Interviewer: What is the target, and where does the antibody sit?

Designer: It is bacterial small ribosomal subunit protein bS6. The antibody Fv is modelled across its beta sheet and neighbouring loops, where hydrophobic side chains lie among charged ones.

Interviewer: The target sequence is: MNKYELALVVNAKIEDDARAAVVEKAKEYVTRAGGTITEVEEWGKKKLAYEIQKMSEGFFYFIQFDASASAPAQIEHKVRIMDNVLRFLCVRKDEA

The starting design is: VH: EVTLKESGPALVKPTQTLTLTCTFSGFSLSNGHYLIGWIRQPPGKALEWLANIDYRDKKYYNPSLKNRLTISKDTSKNQVVLTMTNMDPVDTATYYCARINLLSIDVWGQGTMVTVSS VL: DIQMTQSPSSLSASVGDRVTITCLASEDIDMMLAWYQQKPGKAPKLLIYAGTRLYSGVPSRFSGSGSGTDYTLTISSLQPEDFATYYCQQQYYDSLTFGGGTKVEIK

Folding the sequences together gives this model.
């Protein structure tokens, strides 16, 4: 079991309820891949250095989870096609 | 495995145009999560960012050098090309190709040393 | 254009020492800061992203802290393999800038 962090940037122009649903769906993909969520950190709305789909801002979330080595690929596959996810990044946090 | 490899001449004469190619593998630009960029480092000196390119061909240049720089890509070959005109001995440096994600430069090539001298 | 000022420019320390390197941005960069380690003759390697977040494979003796304009890289117990030059870099704007570097020498 390894420690991971999924960074999400969510579309800033959708309603608060829709944004919350995007985050809940991403968390669902983590648990479906066998992951156990340990923390969710919210940065709120932040400037994007590089525009994405003409968006200059996005809402940042960091989902920390424990999972097997096969989980990141499964999660990334699902998250990549999600509506309203502008960017994501999955980083392994534990091991050199 | 993610890799980036720089290729180009090791020696360039003053006033000539430098062309460097970055060949990358193990990831795709087409999904919009990464940019490819160039950073240089003169011997014994600090890192200096030169240019980035994203999946839509949007280009970003260091303002102090933008009149001398052109960045382009050929997605079918997994290549990014940097051209720098009017080379001068002060441009002698190691040139790095790099992958940029939303928060950082997470993968660097090994770099290629370019010497500008007559 | 954001200026990134690192201090000190160089330092010497003994194995086991706590080492602190600072990076000052000329304006608020809202945690959009990364730290890199570069050993002689090698490409830089990412250590810290988003101001405080440890990148994969980086030893836990490294940590990042700070906010706004003031950021710090700390090595809690310096090891011989930590001889390197360290750079901060802002990614708040699309025109990336690096600090001038801090060379860490082991006594």
């Amino acid at each position: 079991m390894n420690k991971y962090e999924l960074a999400l940037v969510v579309n800033a122009k959708i309603e608060d309820d829709a944004r919350a649903a995007v985050v809940e769906k991403a968390k669902e993909y983590v648990t479906r891949a066998g992951g156990t969520i340990t923390e969710v950190e919210e940065w709120g709305k932040k400037k994007l250095a590089y525009e994405i789909q003409k968006m200059s801002e996005g809402f940042f979330y960091f989902i920390q989870f424990d999972a097997s080595a096969s989980a990141p690929a499964q999660i990334e596959h699902k998250v990549r096609i999600m509506d309203n996810v502008l960017r994501f990044l999955c980083v392994r946090k534990d091991e050199a | 495995e993610v890799t980036l490899k720089e290729s180009g001449p090791a020696l360039v004469k003053p006033t000539q145009t430098l062309t460097l190619t970055c060949t990358f593998s193990g990831f795709s630009l087409s999904n919009g999560h990464y940019l490819i960029g160039w950073i240089r480092q003169p011997p014994g000196k600090a890192l200096e960012w030169l240019a980035n390119i994203d999946y839509r061909d949007k280009k970003y240049y260091n303002p102090s050098l933008k009149n001398r720089l052109t960045i382009s890509k050929d997605t079918s070959k997994n290549q990014v090309v940097l051209t720098m005109t009017n080379m001068d001995p002060v441009d002698t440096a190691t040139y790095y190709c790099a992958r940029i994600n939303l928060l950082s430069i997470d993968v660097w090539g090994q770099g290629t040393m370019v010497t500008v001298s007559s | 254009d954001i200026q990134m000022t690192q201090s000190p420019s160089s330092l010497s320390a003994s194995v086991g020492d706590r080492v602190t390197i600072t990076c000052l941005a000329s304006e608020d960069i809202d945690m959009m800061l990364a730290w890199y380690q570069q050993k002689p003759g090698k490409a830089p390697k990412l250590l810290i992203y988003a101001g405080t977040r440890l990148y994969s494979g980086v030893p836990s003796r490294f940590s990042g802290s700070g906010s706004g304009t003031d950021y710090t890289l700390t090595i809690s117990s310096l090891q011989p393999e930590d001889f390197a030059t360290y750079y901060c870099q802002q990614q708040y704007y699309d025109s990336l800038t690096f600090g001038g570097g801090t060379k860490v020498e082991i006594k």

How should we read the results?

Designer: Every structure and every effect on binding is a model's prediction, with nothing measured. Antibody residues carry HC or LC, for heavy or light chain, and unmarked residues are the target's. Numbering is sequential along each chain.

Interviewer: What does LC p.Met32Phe do?

Designer: It makes binding more likely, by the model, and gives us the working design. Both side chains at this CDR-L1 position lie against Trp43, Lys46 and Phe60, while HC Leu103 now also reaches Trp43. A ring may suit these aromatic neighbours.

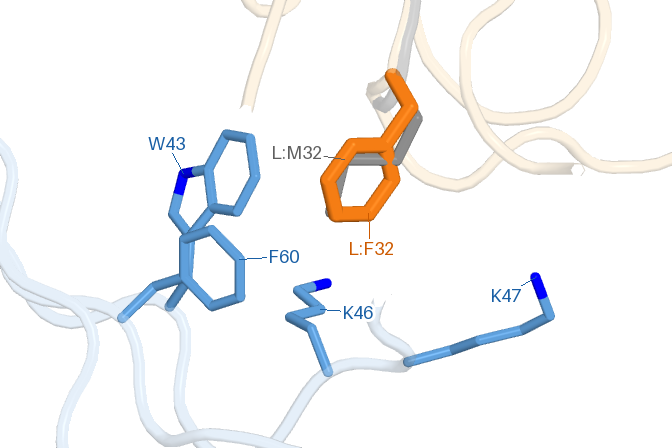
LC p.Met32Phe, with the old side chain gray, the new one orange, and target Trp43, Lys46, Lys47 and Phe60 blue. Here and below, any dashes link polar atoms that lie close in one sampled model; a bond that most other predictions lack is treated as absent in the text.

Interviewer: And HC p.Leu102Gln, in CDR-H3?

Designer: Predicted binding becomes far less likely, so leucine stays. It rests against Val9, Phe60, Arg87 and Phe88, whereas glutamine turns toward Leu48, Tyr50 and Ile52, hydrogen bonding to the backbone of Ala49 and Tyr50. Contacts elsewhere with Lys47 and Tyr50 disappear. A polar amide probably suits the hydrophobic patch poorly.

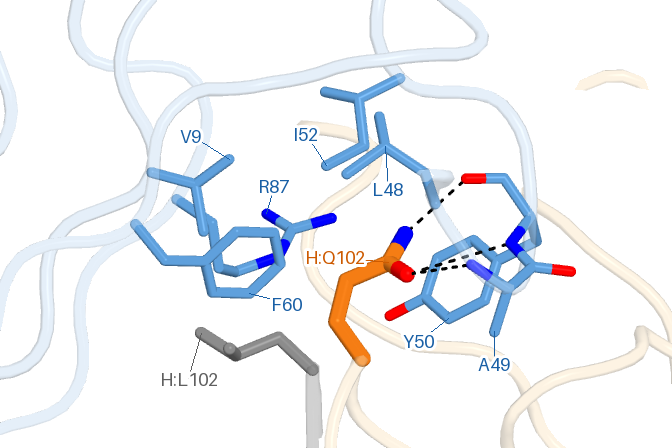
HC p.Leu102Gln with target Val9, Leu48, Ala49, Tyr50, Ile52, Phe60 and Arg87.

Interviewer: What about HC p.Asn31Asp with HC p.His33Asn?

Designer: This variant is more likely to bind, by the model, and both CDR-H1 replacements are kept. HC Asn31 only grazes Ile52 and Arg80, but aspartate forms a salt bridge with Arg80. HC His33 leans on Arg87 and Phe88, while asparagine stays against Phe88 and hydrogen bonds to its backbone. Either replacement, or both, could be responsible.

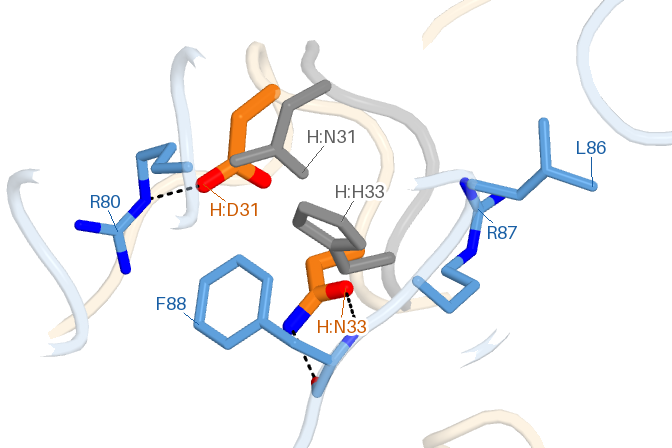
HC p.Asn31Asp and HC p.His33Asn with target Arg80, Leu86, Arg87 and Phe88.

Interviewer: How does HC p.Leu102Phe fare?

Designer: The model finds it more likely to bind, and it joins the working design. Leucine here touches Val9, Tyr50, Phe60 and Arg87. Phenylalanine gives up Tyr50 but adds Ala7, Phe88 and Leu89, suggesting that the larger ring covers the sheet's hydrophobic patch more fully. Elsewhere, HC Lys58 gains a salt bridge with Glu51.

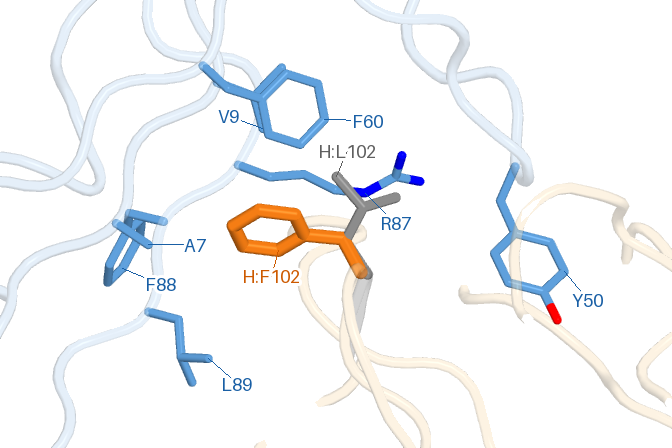
HC p.Leu102Phe with target Ala7, Val9, Tyr50, Phe60, Arg87, Phe88 and Leu89.

Interviewer: What happens with LC p.Phe32Met, restoring the original residue?

Designer: The predicted chance of binding is about the same, and phenylalanine stays. Either residue meets Trp43, Lys46 and Phe60, though with methionine HC Leu103 loses Trp43. The ring's earlier advantage may therefore depend on the surrounding design.

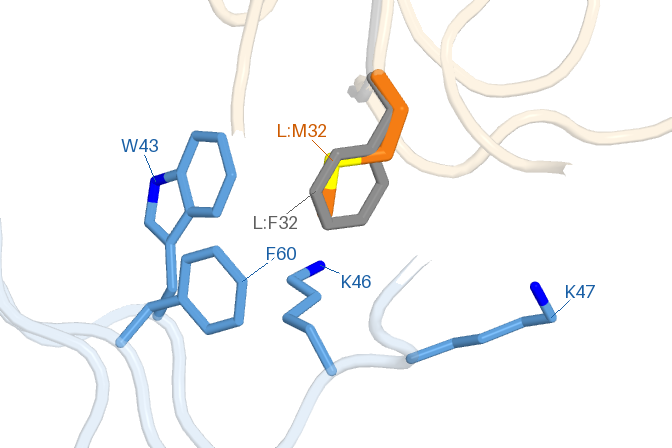
LC p.Phe32Met with target Trp43, Lys46, Lys47 and Phe60.

Interviewer: And HC p.Ile100Leu?

Designer: The model sees little difference, so the working design stands. Isoleucine at this CDR-H3 position just brushes Tyr50, and leucine settles against it. Moving the branch point of a similar hydrophobic side chain adds contact without an evident benefit.

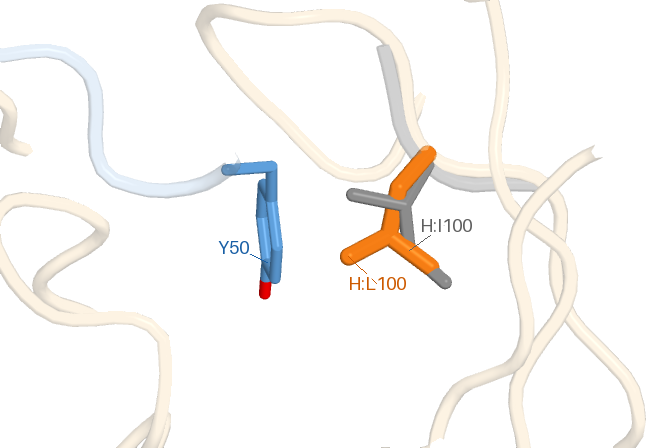
HC p.Ile100Leu with target Tyr50.

Interviewer: What comes of HC p.Asp106Leu, in the same loop?

Designer: Binding is less likely, by the model, and aspartate stays. It hardly reaches Leu89, and leucine makes no lasting target contact, so direct contacts explain little. However, HC Phe102 loses Ala7 and HC Leu103 loses Phe62, so the aspartate may help position the loop.

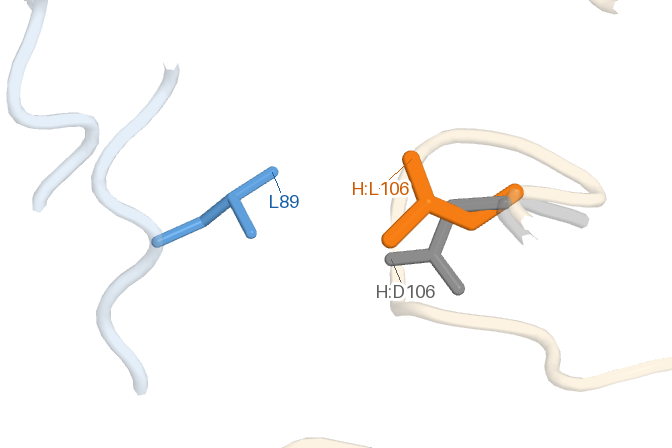
HC p.Asp106Leu with target Leu89.

Interviewer: How about LC p.Tyr92Val, in CDR-L3?

Designer: That variant is predicted less likely to bind and is set aside. Tyrosine lies along Lys47 and hydrogen bonds to it through its own backbone. Valine merely skims Ala49, and LC Tyr93 loses Lys47 too. The short, branched side chain may both remove surface and shift the backbone.

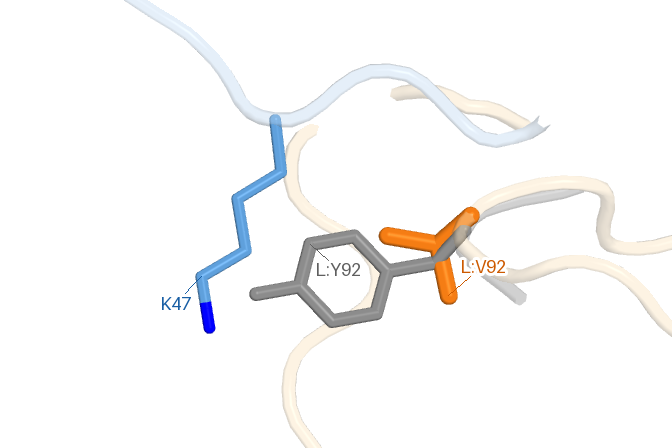
LC p.Tyr92Val with target Lys47.

Interviewer: What does LC p.Ala50Phe do in CDR-L2?

Designer: It leaves the modelled likelihood of binding roughly level, so alanine remains. Alanine touches Trp43, and phenylalanine extends to Lys46 and Phe62 as well. But HC Leu103 and LC Phe32 both lose Trp43, so the new ring may simply trade contacts with its neighbours.

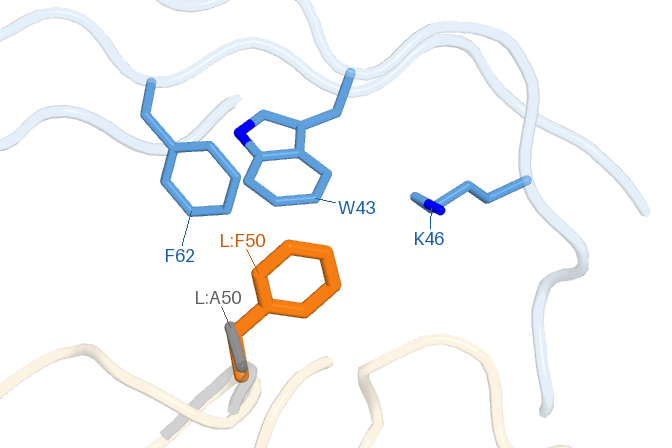
LC p.Ala50Phe with target Trp43, Lys46 and Phe62.

Interviewer: And HC p.Leu35Tyr together with LC p.Arg53Tyr?

Designer: By the model, the pair is far less likely to bind, and neither is kept. HC Tyr35 retains leucine's contact with Tyr50 and adds a hydrogen bond to Arg87. LC Tyr53 still meets Glu5 and Phe62, reaches Trp43 and hydrogen bonds to Glu41, but arginine's salt bridges to Glu5 and Glu41 are gone. Lost charge pairing is a plausible cause, though the HC replacement could also contribute.

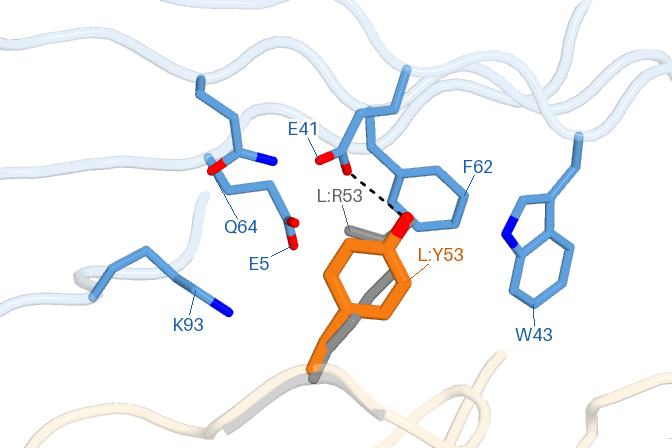
LC p.Arg53Tyr with target Glu5, Glu41, Trp43, Phe62, Gln64 and Lys93.

Interviewer: What about HC p.Lys58Asp, in CDR-H2?

Designer: The prediction hardly moves, and lysine is retained. Its salt bridge with Glu51 disappears, and aspartate finds no stable partner on the target. That bridge seems dispensable, as is common for charge pairs exposed to water.

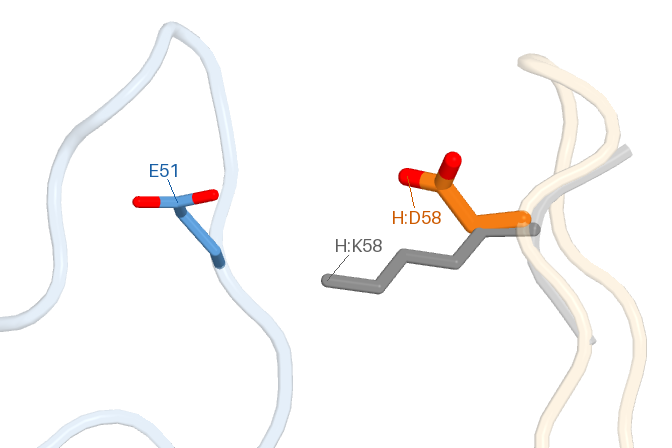
HC p.Lys58Asp with target Glu51.

Interviewer: How does HC p.Phe102Gly turn out?

Designer: It lowers the predicted likelihood of binding, so phenylalanine stays. Without a side chain, glycine keeps only a faint touch on Arg87 and abandons Ala7, Val9, Phe60, Phe88 and Leu89. This supports the idea that the patch favors hydrophobic cover.

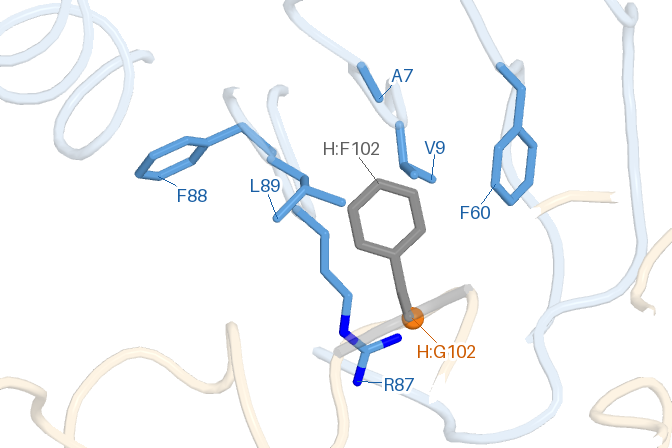
HC p.Phe102Gly with target Ala7, Val9, Phe60, Arg87, Phe88 and Leu89.

Interviewer: And HC p.Leu35Ala with LC p.Asp94Pro?

Designer: Together they make binding less likely, by the model, and are not carried forward. HC Leu35 touches Tyr50, which alanine cannot steadily reach. LC Pro94 keeps aspartate's contact with Tyr50 and adds Ala49. The cost could come from thinner cover on Tyr50, from proline constraining CDR-L3, or from both.

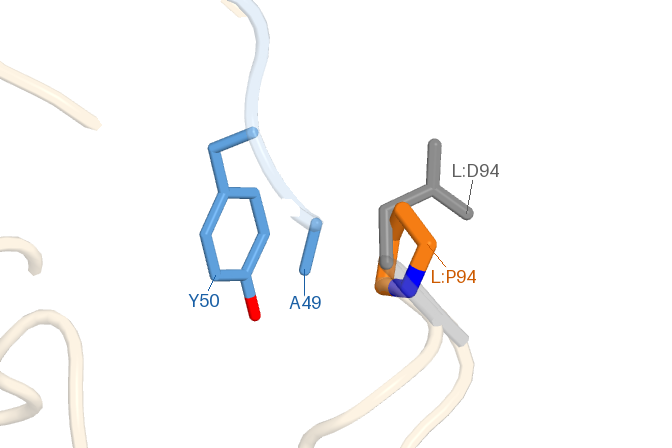
LC p.Asp94Pro with target Ala49 and Tyr50.

Interviewer: What happens with HC p.Asp31Trp plus HC p.Phe102Leu?

Designer: The model judges this variant less likely to bind, leaving the working design unchanged. Tryptophan rests against Arg80 but cannot form aspartate's salt bridge. Leucine holds Val9, Phe60, Arg87 and Phe88 while losing Ala7 and Leu89. The earlier comparison of leucine with phenylalanine suggests that this matters, but tryptophan's share is unknown.

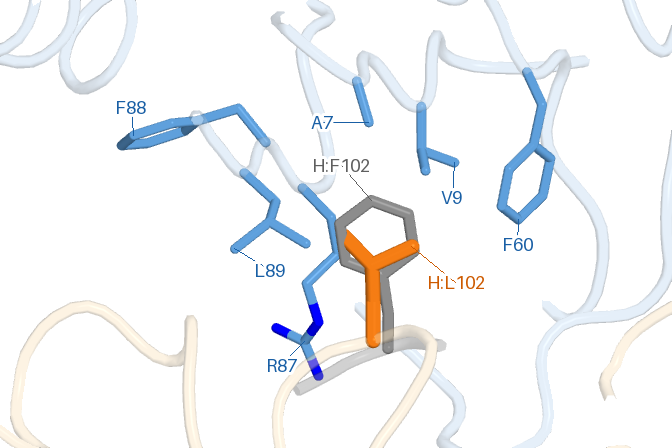
HC p.Phe102Leu with target Ala7, Val9, Phe60, Arg87, Phe88 and Leu89.

Interviewer: And LC p.Tyr55Trp?

Designer: It is about as likely to bind, by the model, so tyrosine remains. This CDR-L2 residue sits against Val91, and the broader tryptophan also reaches Leu89. HC Asn101 and HC Phe102 already contact Leu89, which may leave little to gain.

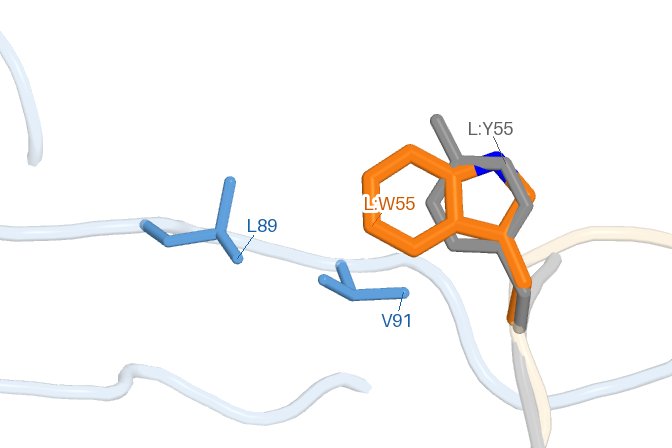
LC p.Tyr55Trp with target Leu89 and Val91.

Interviewer: Which design comes out best overall?

Designer: The one carrying HC p.Asn31Asp, HC p.His33Asn, HC p.Leu102Phe and LC p.Met32Phe. By the model, it is far more likely to bind than the starting design, and its interface is confidently predicted.

Its sequence is: VH: EVTLKESGPALVKPTQTLTLTCTFSGFSLSDGNYLIGWIRQPPGKALEWLANIDYRDKKYYNPSLKNRLTISKDTSKNQVVLTMTNMDPVDTATYYCARINFLSIDVWGQGTMVTVSS VL: DIQMTQSPSSLSASVGDRVTITCLASEDIDMFLAWYQQKPGKAPKLLIYAGTRLYSGVPSRFSGSGSGTDYTLTISSLQPEDFATYYCQQQYYDSLTFGGGTKVEIK

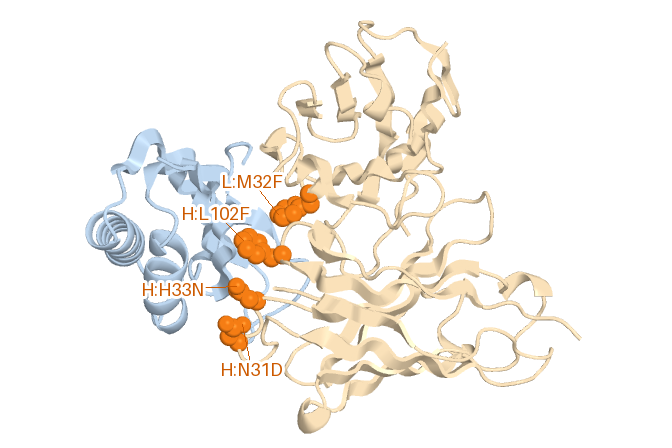
The whole final complex, with the target pale blue, the binder pale orange, and side chains that differ from the start as orange spheres.

Interviewer: So what does this target want from a binder?

Designer: Most clearly, the predictions favor a large hydrophobic side chain at HC 102, over Ala7, Val9, Phe60, Phe88 and Leu89. Phenylalanine does best among those tried. They also favor HC Asp31 and HC Asn33 as a pair, offering an acid to Arg80 and a hydrogen bond to the Phe88 backbone. Beside Trp43, LC 32 suits phenylalanine, though methionine does about as well in the final setting.

The predictions support keeping LC Tyr92 against Lys47, and HC Asp106 despite its scant contact. Less certainly, because the evidence comes from paired replacements, they favor a positive LC Arg53 by Glu5 and Glu41, and a medium-sized hydrophobic HC Leu35 on Tyr50.

They argue against glutamine or glycine at HC 102, and against shortening LC Tyr92 to valine. Extra bulk at LC 50 or LC 55 reaches more of the target but brings no clear predicted gain.